The starting design was a nanobody (VHH) against an archaeal LEA type 2 family protein, or possibly one domain of it.

Target sequence: MITGFSILNVEGKIDSSDALARQRFPRLNINIDKVSTAGAKLDVEYTFEADYHDGETKDSKRIGHIKLNGVVEVTESKDETTKVLEKWNKDHVLPINLAEEIINGLNFRCSATGTLVAYSLGLIPPLVISTTKIQEGPQNK

Starting nanobody: QVQLVESGGALVQPGGSLRLSCAASGFSLSGAYMRWYRQAPGKEREWVAGMYGSALLGSYEDSVKGRFTISRDDARNTVYLQMNSLKPEDTAVYYCNVLEDDDYWGQGTQVTVSS

Here is the predicted structure of the unmutated complex.
């Protein structure tokens, strides 16, 4: 069970101010940097990045970036945290349900903090707003 | 049946770039954990990078962080490994893999970095 989300480092930087007007929506990534345990706690260290360019090709100019580092705390039994760490070290995967909770929690928190950083730098907020579809009930059934 | 086909391996100079592709068939990338491994001559196969197919969540071995980027294209059911700032120690056969009940592996693509 996830018991904490922490952002421990917040970075934002403009690399090319003269290209800022040509910025496009950033490429977003979340990376797991390290998984460790202490008894019934599992710590998942992460990096969130938003990378801004003036185009979509590899030749496009980097405009700036947002980088957030932190830790997700998971509390389980000592046996479960040990099993999760062993699986991570062997196969470099987390249990699917845990990975989903981590992704969803980090997307929410890092998009919020990332938006504040982006606004301060004149960058496009690093968030995607999903479209809600309203469906009628089953037709003829 | 599950099939993974790697491509894009080549001979490049140090500091160069390559993009590897892993075309998947027989399953959807959505919900799958896709991994890249590599094996240098005389060494054990080592993990390089991984990502969940439907999410932005990735992870990287320390020596490739900042240089390699894993990505996906759902329309093509394909995973990519963008490799920048290549070094001679990156020379290896690169494999993609999906972890389900049983491991599935591609045949590999050779990357050679030499001056």
């Amino acid at each position: 069970m996830i018991t904490g989300f922490s952002i421990l480092n917040v970075e934002g930087k403009i690399d090319s101010s003269d290209a800022l007007a040509r910025q496009r929506f950033p490429r977003l990534n979340i990376n797991i940097d390290k998984v460790s345990t202490a008894g019934a706690k599992l710590d998942v260290e992460y990096t969130f990045e938003a990378d801004y360019h003036d185009g979509e090709t590899k030749d496009s100019k980097r405009i700036g970036h947002i980088k957030l580092n932190g830790v997700v705390e998971v509390t389980e039994s000592k046996d479960e945290t040990t099993k999760v760490l062993e699986k991570w070290n062997k196969d470099h995967v987390l249990p699917i349900n845990l990975a989903e909770e981590i992704i969803n929690g980090l997307n929410f928190r890092c998009s919020a903090t990332g938006t504040l950083v982006a606004y301060s730098l004149g960058l496009i907020p690093p968030l995607v707003i999903s479209t809600t579809k309203i469906q009628e009930g089953p037709q003829n059934k | 049946q599950v099939q993974l086909v790697e491509s894009g391996g080549a001979l490049v100079q140090p500091g160069g770039s390559l993009r590897l592709s892993c075309a998947a068939s027989g399953f959807s990338l959505s919900g799958a954990y896709m991994r890249w491994y590599r094996q240098a001559p005389g060494k054990e196969r080592e993990w390089v990078a991984g990502m969940y197919g439907s999410a932005l969540l990735g992870s990287y071995e320390d020596s490739v962080k900042g240089r390699f980027t894993i990505s996906r294209d759902d329309a093509r059911n394909t995973v990519y490994l963008q490799m920048n700032s290549l070094k001679p120690e990156d020379t290896a056969v690169y494999y993609c893999n999906v972890l389900e009940d049983d491991d599935y592996w591609g045949q590999g693509t050779q990357v050679t970095v030499s001056s």

Numbering runs sequentially along each chain rather than by an antibody scheme, and residues belong to the nanobody unless marked as the target's. All structures and changes in binding were computed, and none was checked by experiment.

CDR2 lay along a target strand, with the backbones of Leu56 and Gly58 hydrogen-bonded to that of target Ile30, and Gly58 also paired with target Ile32. Leu57 rested against target Ile30, Ile32 and Ile103, Ser59 met target Ile32 and Trp88, and Tyr52 bonded to the backbone of target Leu94. Nearby, Tyr33, Trp47 and Leu99 covered target Asp91 to Val93, while Arg35 held target Asp91 through a salt bridge and a hydrogen bond to its backbone.

## Candidate 1

Ser30Arg/Ala55His/Gly58Lys was predicted to bind better than the start and became the current lead. Lys58 in CDR2 kept the strand pairing and added a hydrogen bond to target Asn29. Neither Arg30 in CDR1 nor His55 in CDR2 found a lasting partner, and framework Lys65 lost its bond to the backbone of target Asp33. The new bond is a plausible source of the gain, although no swap was tested alone.

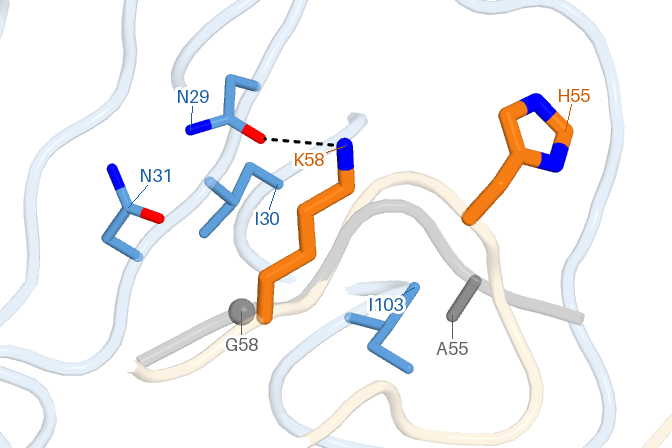
Gly58Lys and Ala55His near target Asn29, Ile30, Asn31 and Ile103, with old side chains gray, new ones orange and target residues blue. Throughout, dashed lines are the polar contacts of just the one model drawn; the text counts only contacts that most of the models share.

## Candidate 2

With Phe27Leu/Ser59Thr, predicted binding became far worse, and the nanobody could not be placed reliably. Phe27 in CDR1 had made no persistent contact, whereas Ser59 had sat against target Trp88. Threonine's extra methyl group may have crowded that spot, though the CDR1 swap could also have disturbed its own loop.

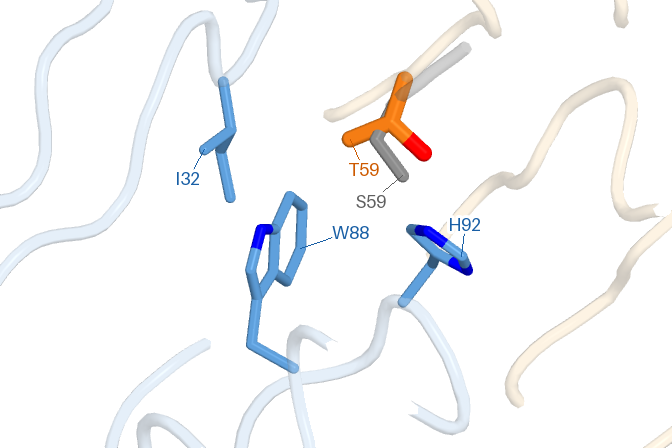
Ser59Thr with target Ile32, Trp88 and His92.

## Candidate 3

Ser28Arg/Arg35Tyr/Tyr52Trp was predicted to bind far worse than the current lead and gave no trustworthy complex. Ser28 had not engaged the target, but Arg35 in CDR1 had bonded to target Asp91. Tyr52 had nestled among target Ile32, Val93, Leu94 and Ala99. Removing both the charge at 35 and the hydroxyl at 52 may have undone two anchors together.

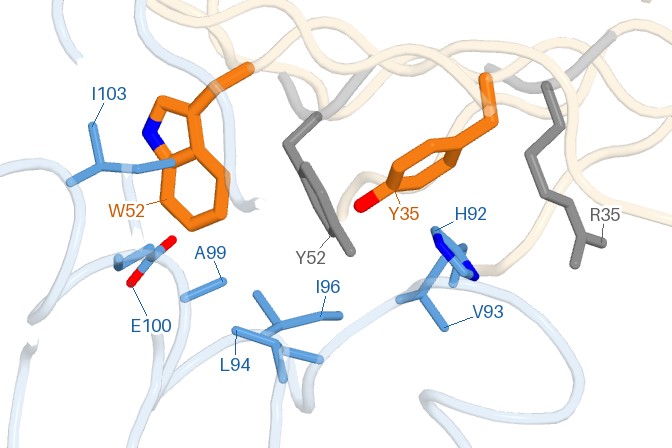
Tyr52Trp and Arg35Tyr with target His92, Val93, Leu94 and Ala99.

## Candidate 4

The pair Arg35Lys/Tyr52Trp was also predicted to bind far worse, again without a dependable structure. Keeping a positive charge at 35 was therefore not enough alongside Trp52. Lysine lacks arginine's broad, flat hydrogen-bonding group, and tryptophan may have been too wide for the space that tyrosine had filled.

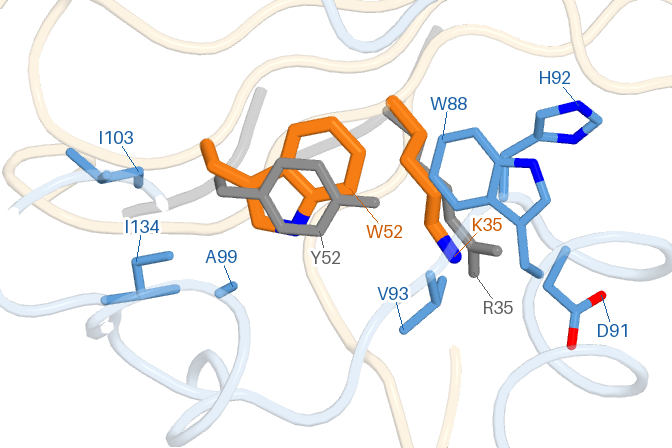
Tyr52Trp and Arg35Lys with target Trp88, Asp91, Val93 and Ala99.

## Candidate 5

His55Leu left predicted binding about the same and was not kept. Histidine had made no stable contact, while leucine lay against Ala99, Glu100 and Ile103 on a target helix. A nonpolar side chain suits that largely hydrophobic surface, so the contacts do not explain the lack of a gain.

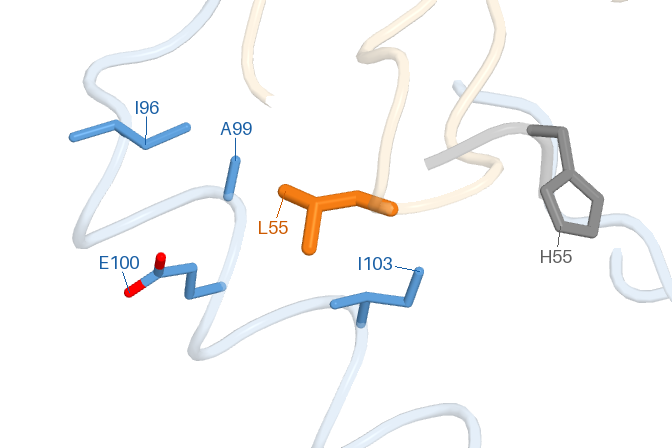
His55Leu beside target Ile96, Ala99, Glu100 and Ile103, with the old binder laid onto the new pose.

## Candidate 6

For Gly26Arg/Arg35Thr, both in CDR1, the prediction was far worse binding, with no convincing placement on the target. Gly26 had contributed no regular contact. Threonine is short and uncharged, so it probably could not reach target Asp91 as Arg35 had, although losing glycine's flexibility may also have mattered.

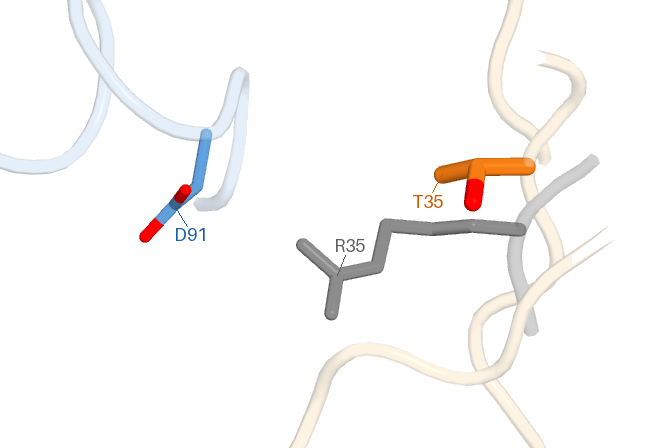
Arg35Thr with target Asp91.

## Candidate 7

Arg35Lys/Gly53Trp was predicted to bind worse. Trp53 in CDR2 spread over target Ile96, Ala99, Glu100 and Ile103, where glycine had offered nothing steady. However, Lys35 only grazed target Asp91, without arginine's hydrogen bond, and Tyr52 stopped packing against target Leu94. The added helix coverage apparently did not make up for these losses.

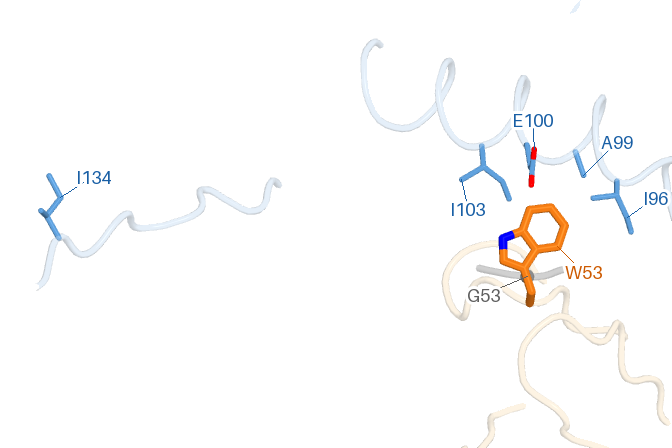
Gly53Trp with target Ile96, Ala99, Glu100 and Ile103.

## Candidate 8

The single swap Tyr52Gln was predicted to bind better and joined the swaps of candidate 1 in the current lead. Glutamine preserved the hydrogen bond to the backbone of target Leu94 and the contact with target Val93, but gave up target Ile32 and Ala99. The nanobody also shifted. A slimmer, more flexible side chain may have let it settle more comfortably while still supplying the polar contact.

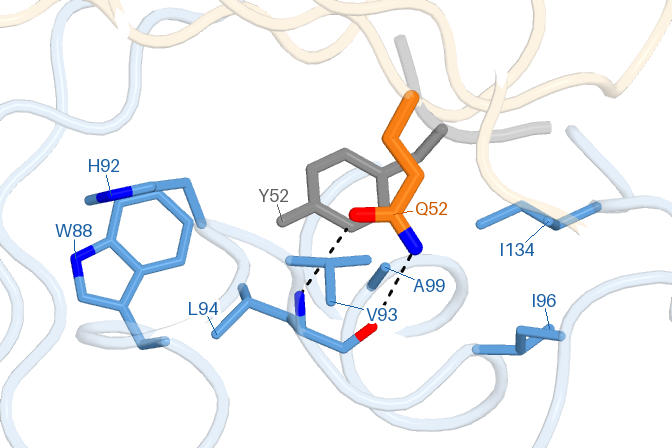
Tyr52Gln with target Val93, Leu94, Ile96 and Ala99.

## Candidate 9

Against this new lead, Arg35Ile/Leu57Ile was predicted to bind far worse, and no reliable arrangement emerged. Isoleucine at 35 could supply neither the salt bridge nor the hydrogen bond to target Asp91. At 57, branching closer to the backbone may have spoiled the fit that leucine had among target Ile30, Ile32, Ala99 and Ile103.

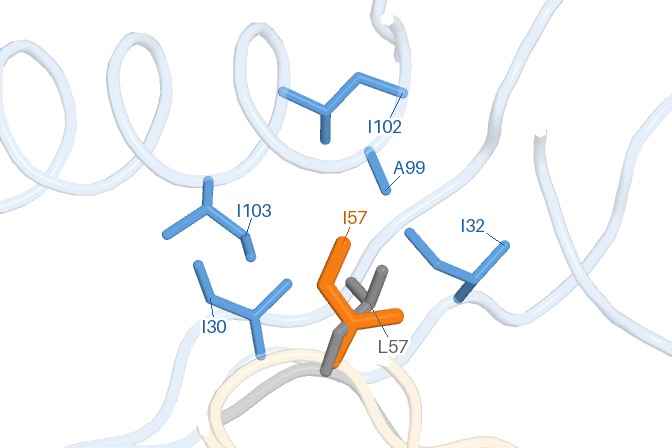
Leu57Ile with target Ile30, Ile32, Ala99 and Ile103.

## Candidate 10

Gly53Ser/Leu57Tyr/Leu99Gly made predicted binding far worse and left the complex too uncertain to read. Gly53 had brushed target Ile103 and Ile134, Leu57 had occupied the hydrophobic patch between strand and helix, and Leu99 in CDR3 had leaned on target Val93. The swaps enlarged two CDR2 residues and removed a CDR3 side chain, so the cause could not be assigned to any one.

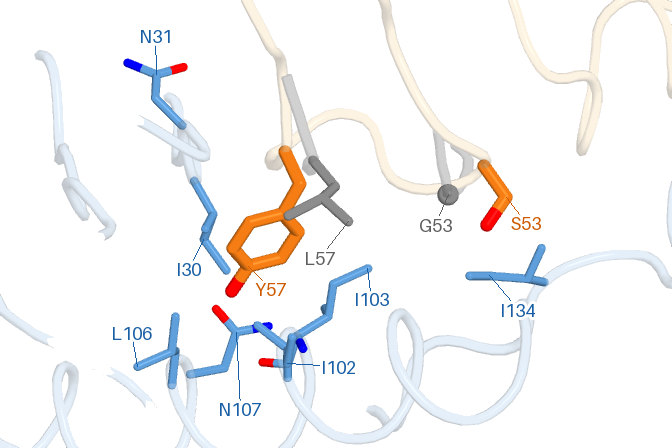
Leu57Tyr and Gly53Ser near target Ile30, Ile102, Ile103 and Ile134, with the variant laid onto the earlier design's pose.

## Candidate 11

A nanobody carrying Tyr33Phe/Gln52Met/Leu99Asp was predicted to bind far worse, in a shifted position. Phe33 in CDR1 still touched target Val93 but lost tyrosine's packing and hydrogen bond with target His92. Met52 reached target Ala99 but made no bond to target Leu94. Asp99 let go of target Val93, and its charge may have been unwelcome near target Asp91. Together, the swaps seem to have loosened the hold on this loop.

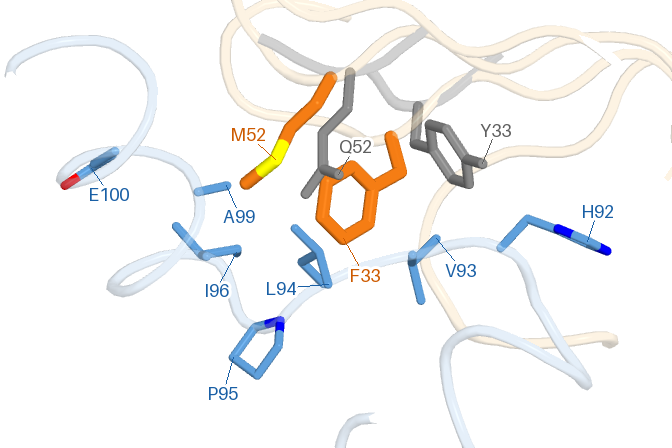
Gln52Met and Tyr33Phe with target His92, Val93, Leu94 and Ala99.

## Candidate 12

Leu56Gln was predicted to bind about as well as the current lead, which stayed in place. This CDR2 position traded packing against target Leu28 for a hydrogen bond to target Asn107. Its backbone pairing with target Ile30 survived, and the two side-chain contacts may have been of similar worth.

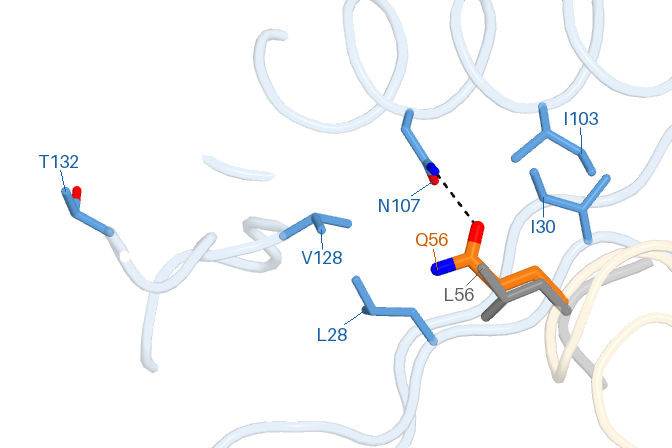
Leu56Gln with target Leu28, Ile30 and Asn107.

## Candidate 13

Worse binding was predicted for Leu56Val/Leu57Phe. Val56 kept the strand pairing but no longer reached target Leu28. Phe57 retained leucine's partners and added target Leu94 and Ile102. Meanwhile, Tyr33 gained contact with target Ile96 but lost both its packing and its hydrogen bond with target His92. Filling the hydrophobic patch more fully may have come at the expense of the loop contacts.

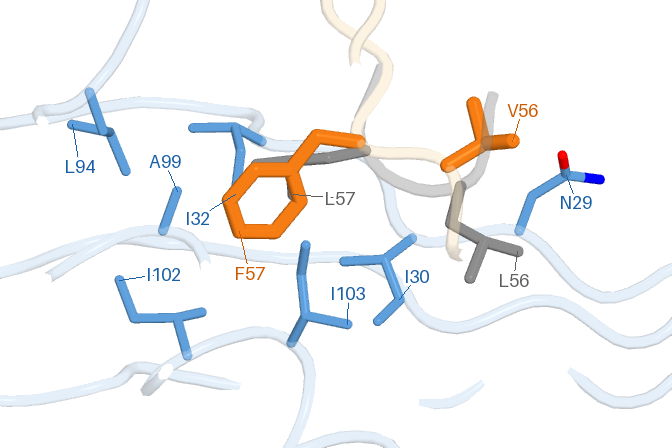
Leu57Phe and Leu56Val with target Ile30, Ile32, Leu94, Ile102 and Ile103.

## Candidate 14

On its own, Ser59Val was predicted to bind far worse. Valine still met target Trp88, and Leu99 gained a contact with target Asp91, so the contacts do not account for the drop. Valine and the threonine of candidate 2 both branch next to the backbone, which suggests that this position tolerated that shape poorly.

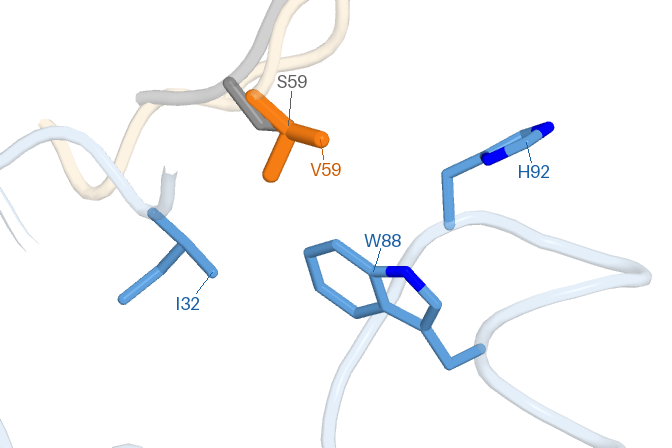
Ser59Val with target Ile32, Trp88 and His92.

## Candidate 15

His55Leu/Leu57Tyr was predicted to bind better and became the current lead. Where histidine had only skimmed target Asn29, Leu55 covered target Ile96, Ala99, Glu100 and Ile103. Tyr57 lay against target Ile32 and Ile103 and hydrogen-bonded to the backbone of target Leu94, a bond that Gln52 gave up as the nanobody shifted. Leu56 lost its pairing with target Ile30 and Lys58 its packing against target Asn29, while Leu99 gained contact with target Asp91.

Leu55 had been neutral in candidate 5, and Tyr57 had been part of the much poorer candidate 10. Their value therefore probably depended on each other or on the surrounding residues.

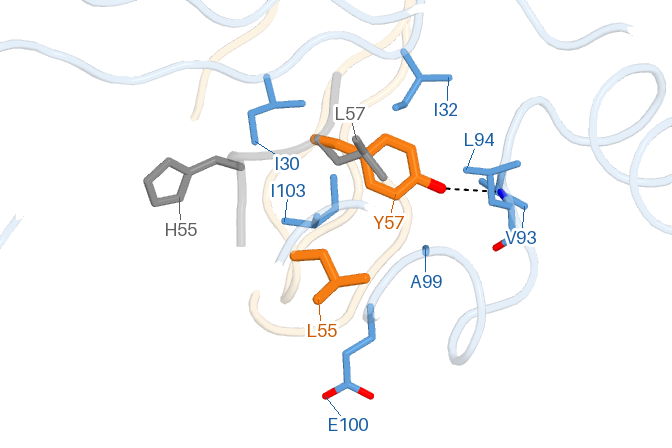
Leu57Tyr and His55Leu with target Ile32, Leu94, Ala99, Glu100 and Ile103.

## The final design

Candidate 15 was the best overall and was predicted to bind far better than the start, with a confidently modelled interface. It carried Ser30Arg/Tyr52Gln/Ala55Leu/Leu57Tyr/Gly58Lys.

Final nanobody: QVQLVESGGALVQPGGSLRLSCAASGFSLRGAYMRWYRQAPGKEREWVAGMQGSLLYKSYEDSVKGRFTISRDDARNTVYLQMNSLKPEDTAVYYCNVLEDDDYWGQGTQVTVSS

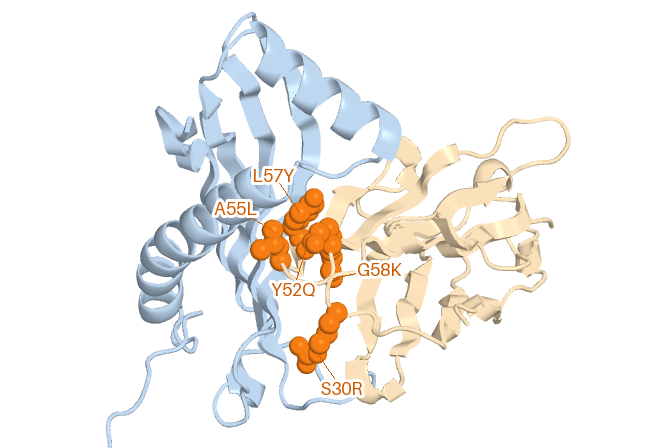
The whole final complex, with the target pale blue, the binder pale orange and the side chains that differ from the start as orange spheres.

## What the target wants from a binder

The predictions favored a CDR2 that paired with the target strand at Ile30 and Ile32 while covering the neighboring helix. Lys58 supplied that pairing and a hydrogen bond to target Asn29. Nonpolar Leu55 and aromatic Tyr57 were favored together, combining hydrophobic packing with a bond to the backbone of target Leu94. Slim, polar glutamine was preferred to tyrosine at 52, and position 56 accepted leucine or glutamine.

Around target Trp88 to Val93, the predictions favored keeping small Ser59, Arg35 for target Asp91, and the packing from Tyr33 and Leu99. Framework Trp47 also rested against target His92 but was never varied. Every candidate that replaced Arg35 was predicted to bind worse, even with lysine, although each carried other swaps too.

The clearest thing to avoid was valine, and probably threonine, at 59. Tryptophan at 52 and the loss of Tyr33 or Leu99 were also disfavored, but were seen only in combinations. Extra hydrophobic contact alone did not reliably improve predicted binding, especially when hydrogen bonds to target Asp91 or His92 were lost along the way.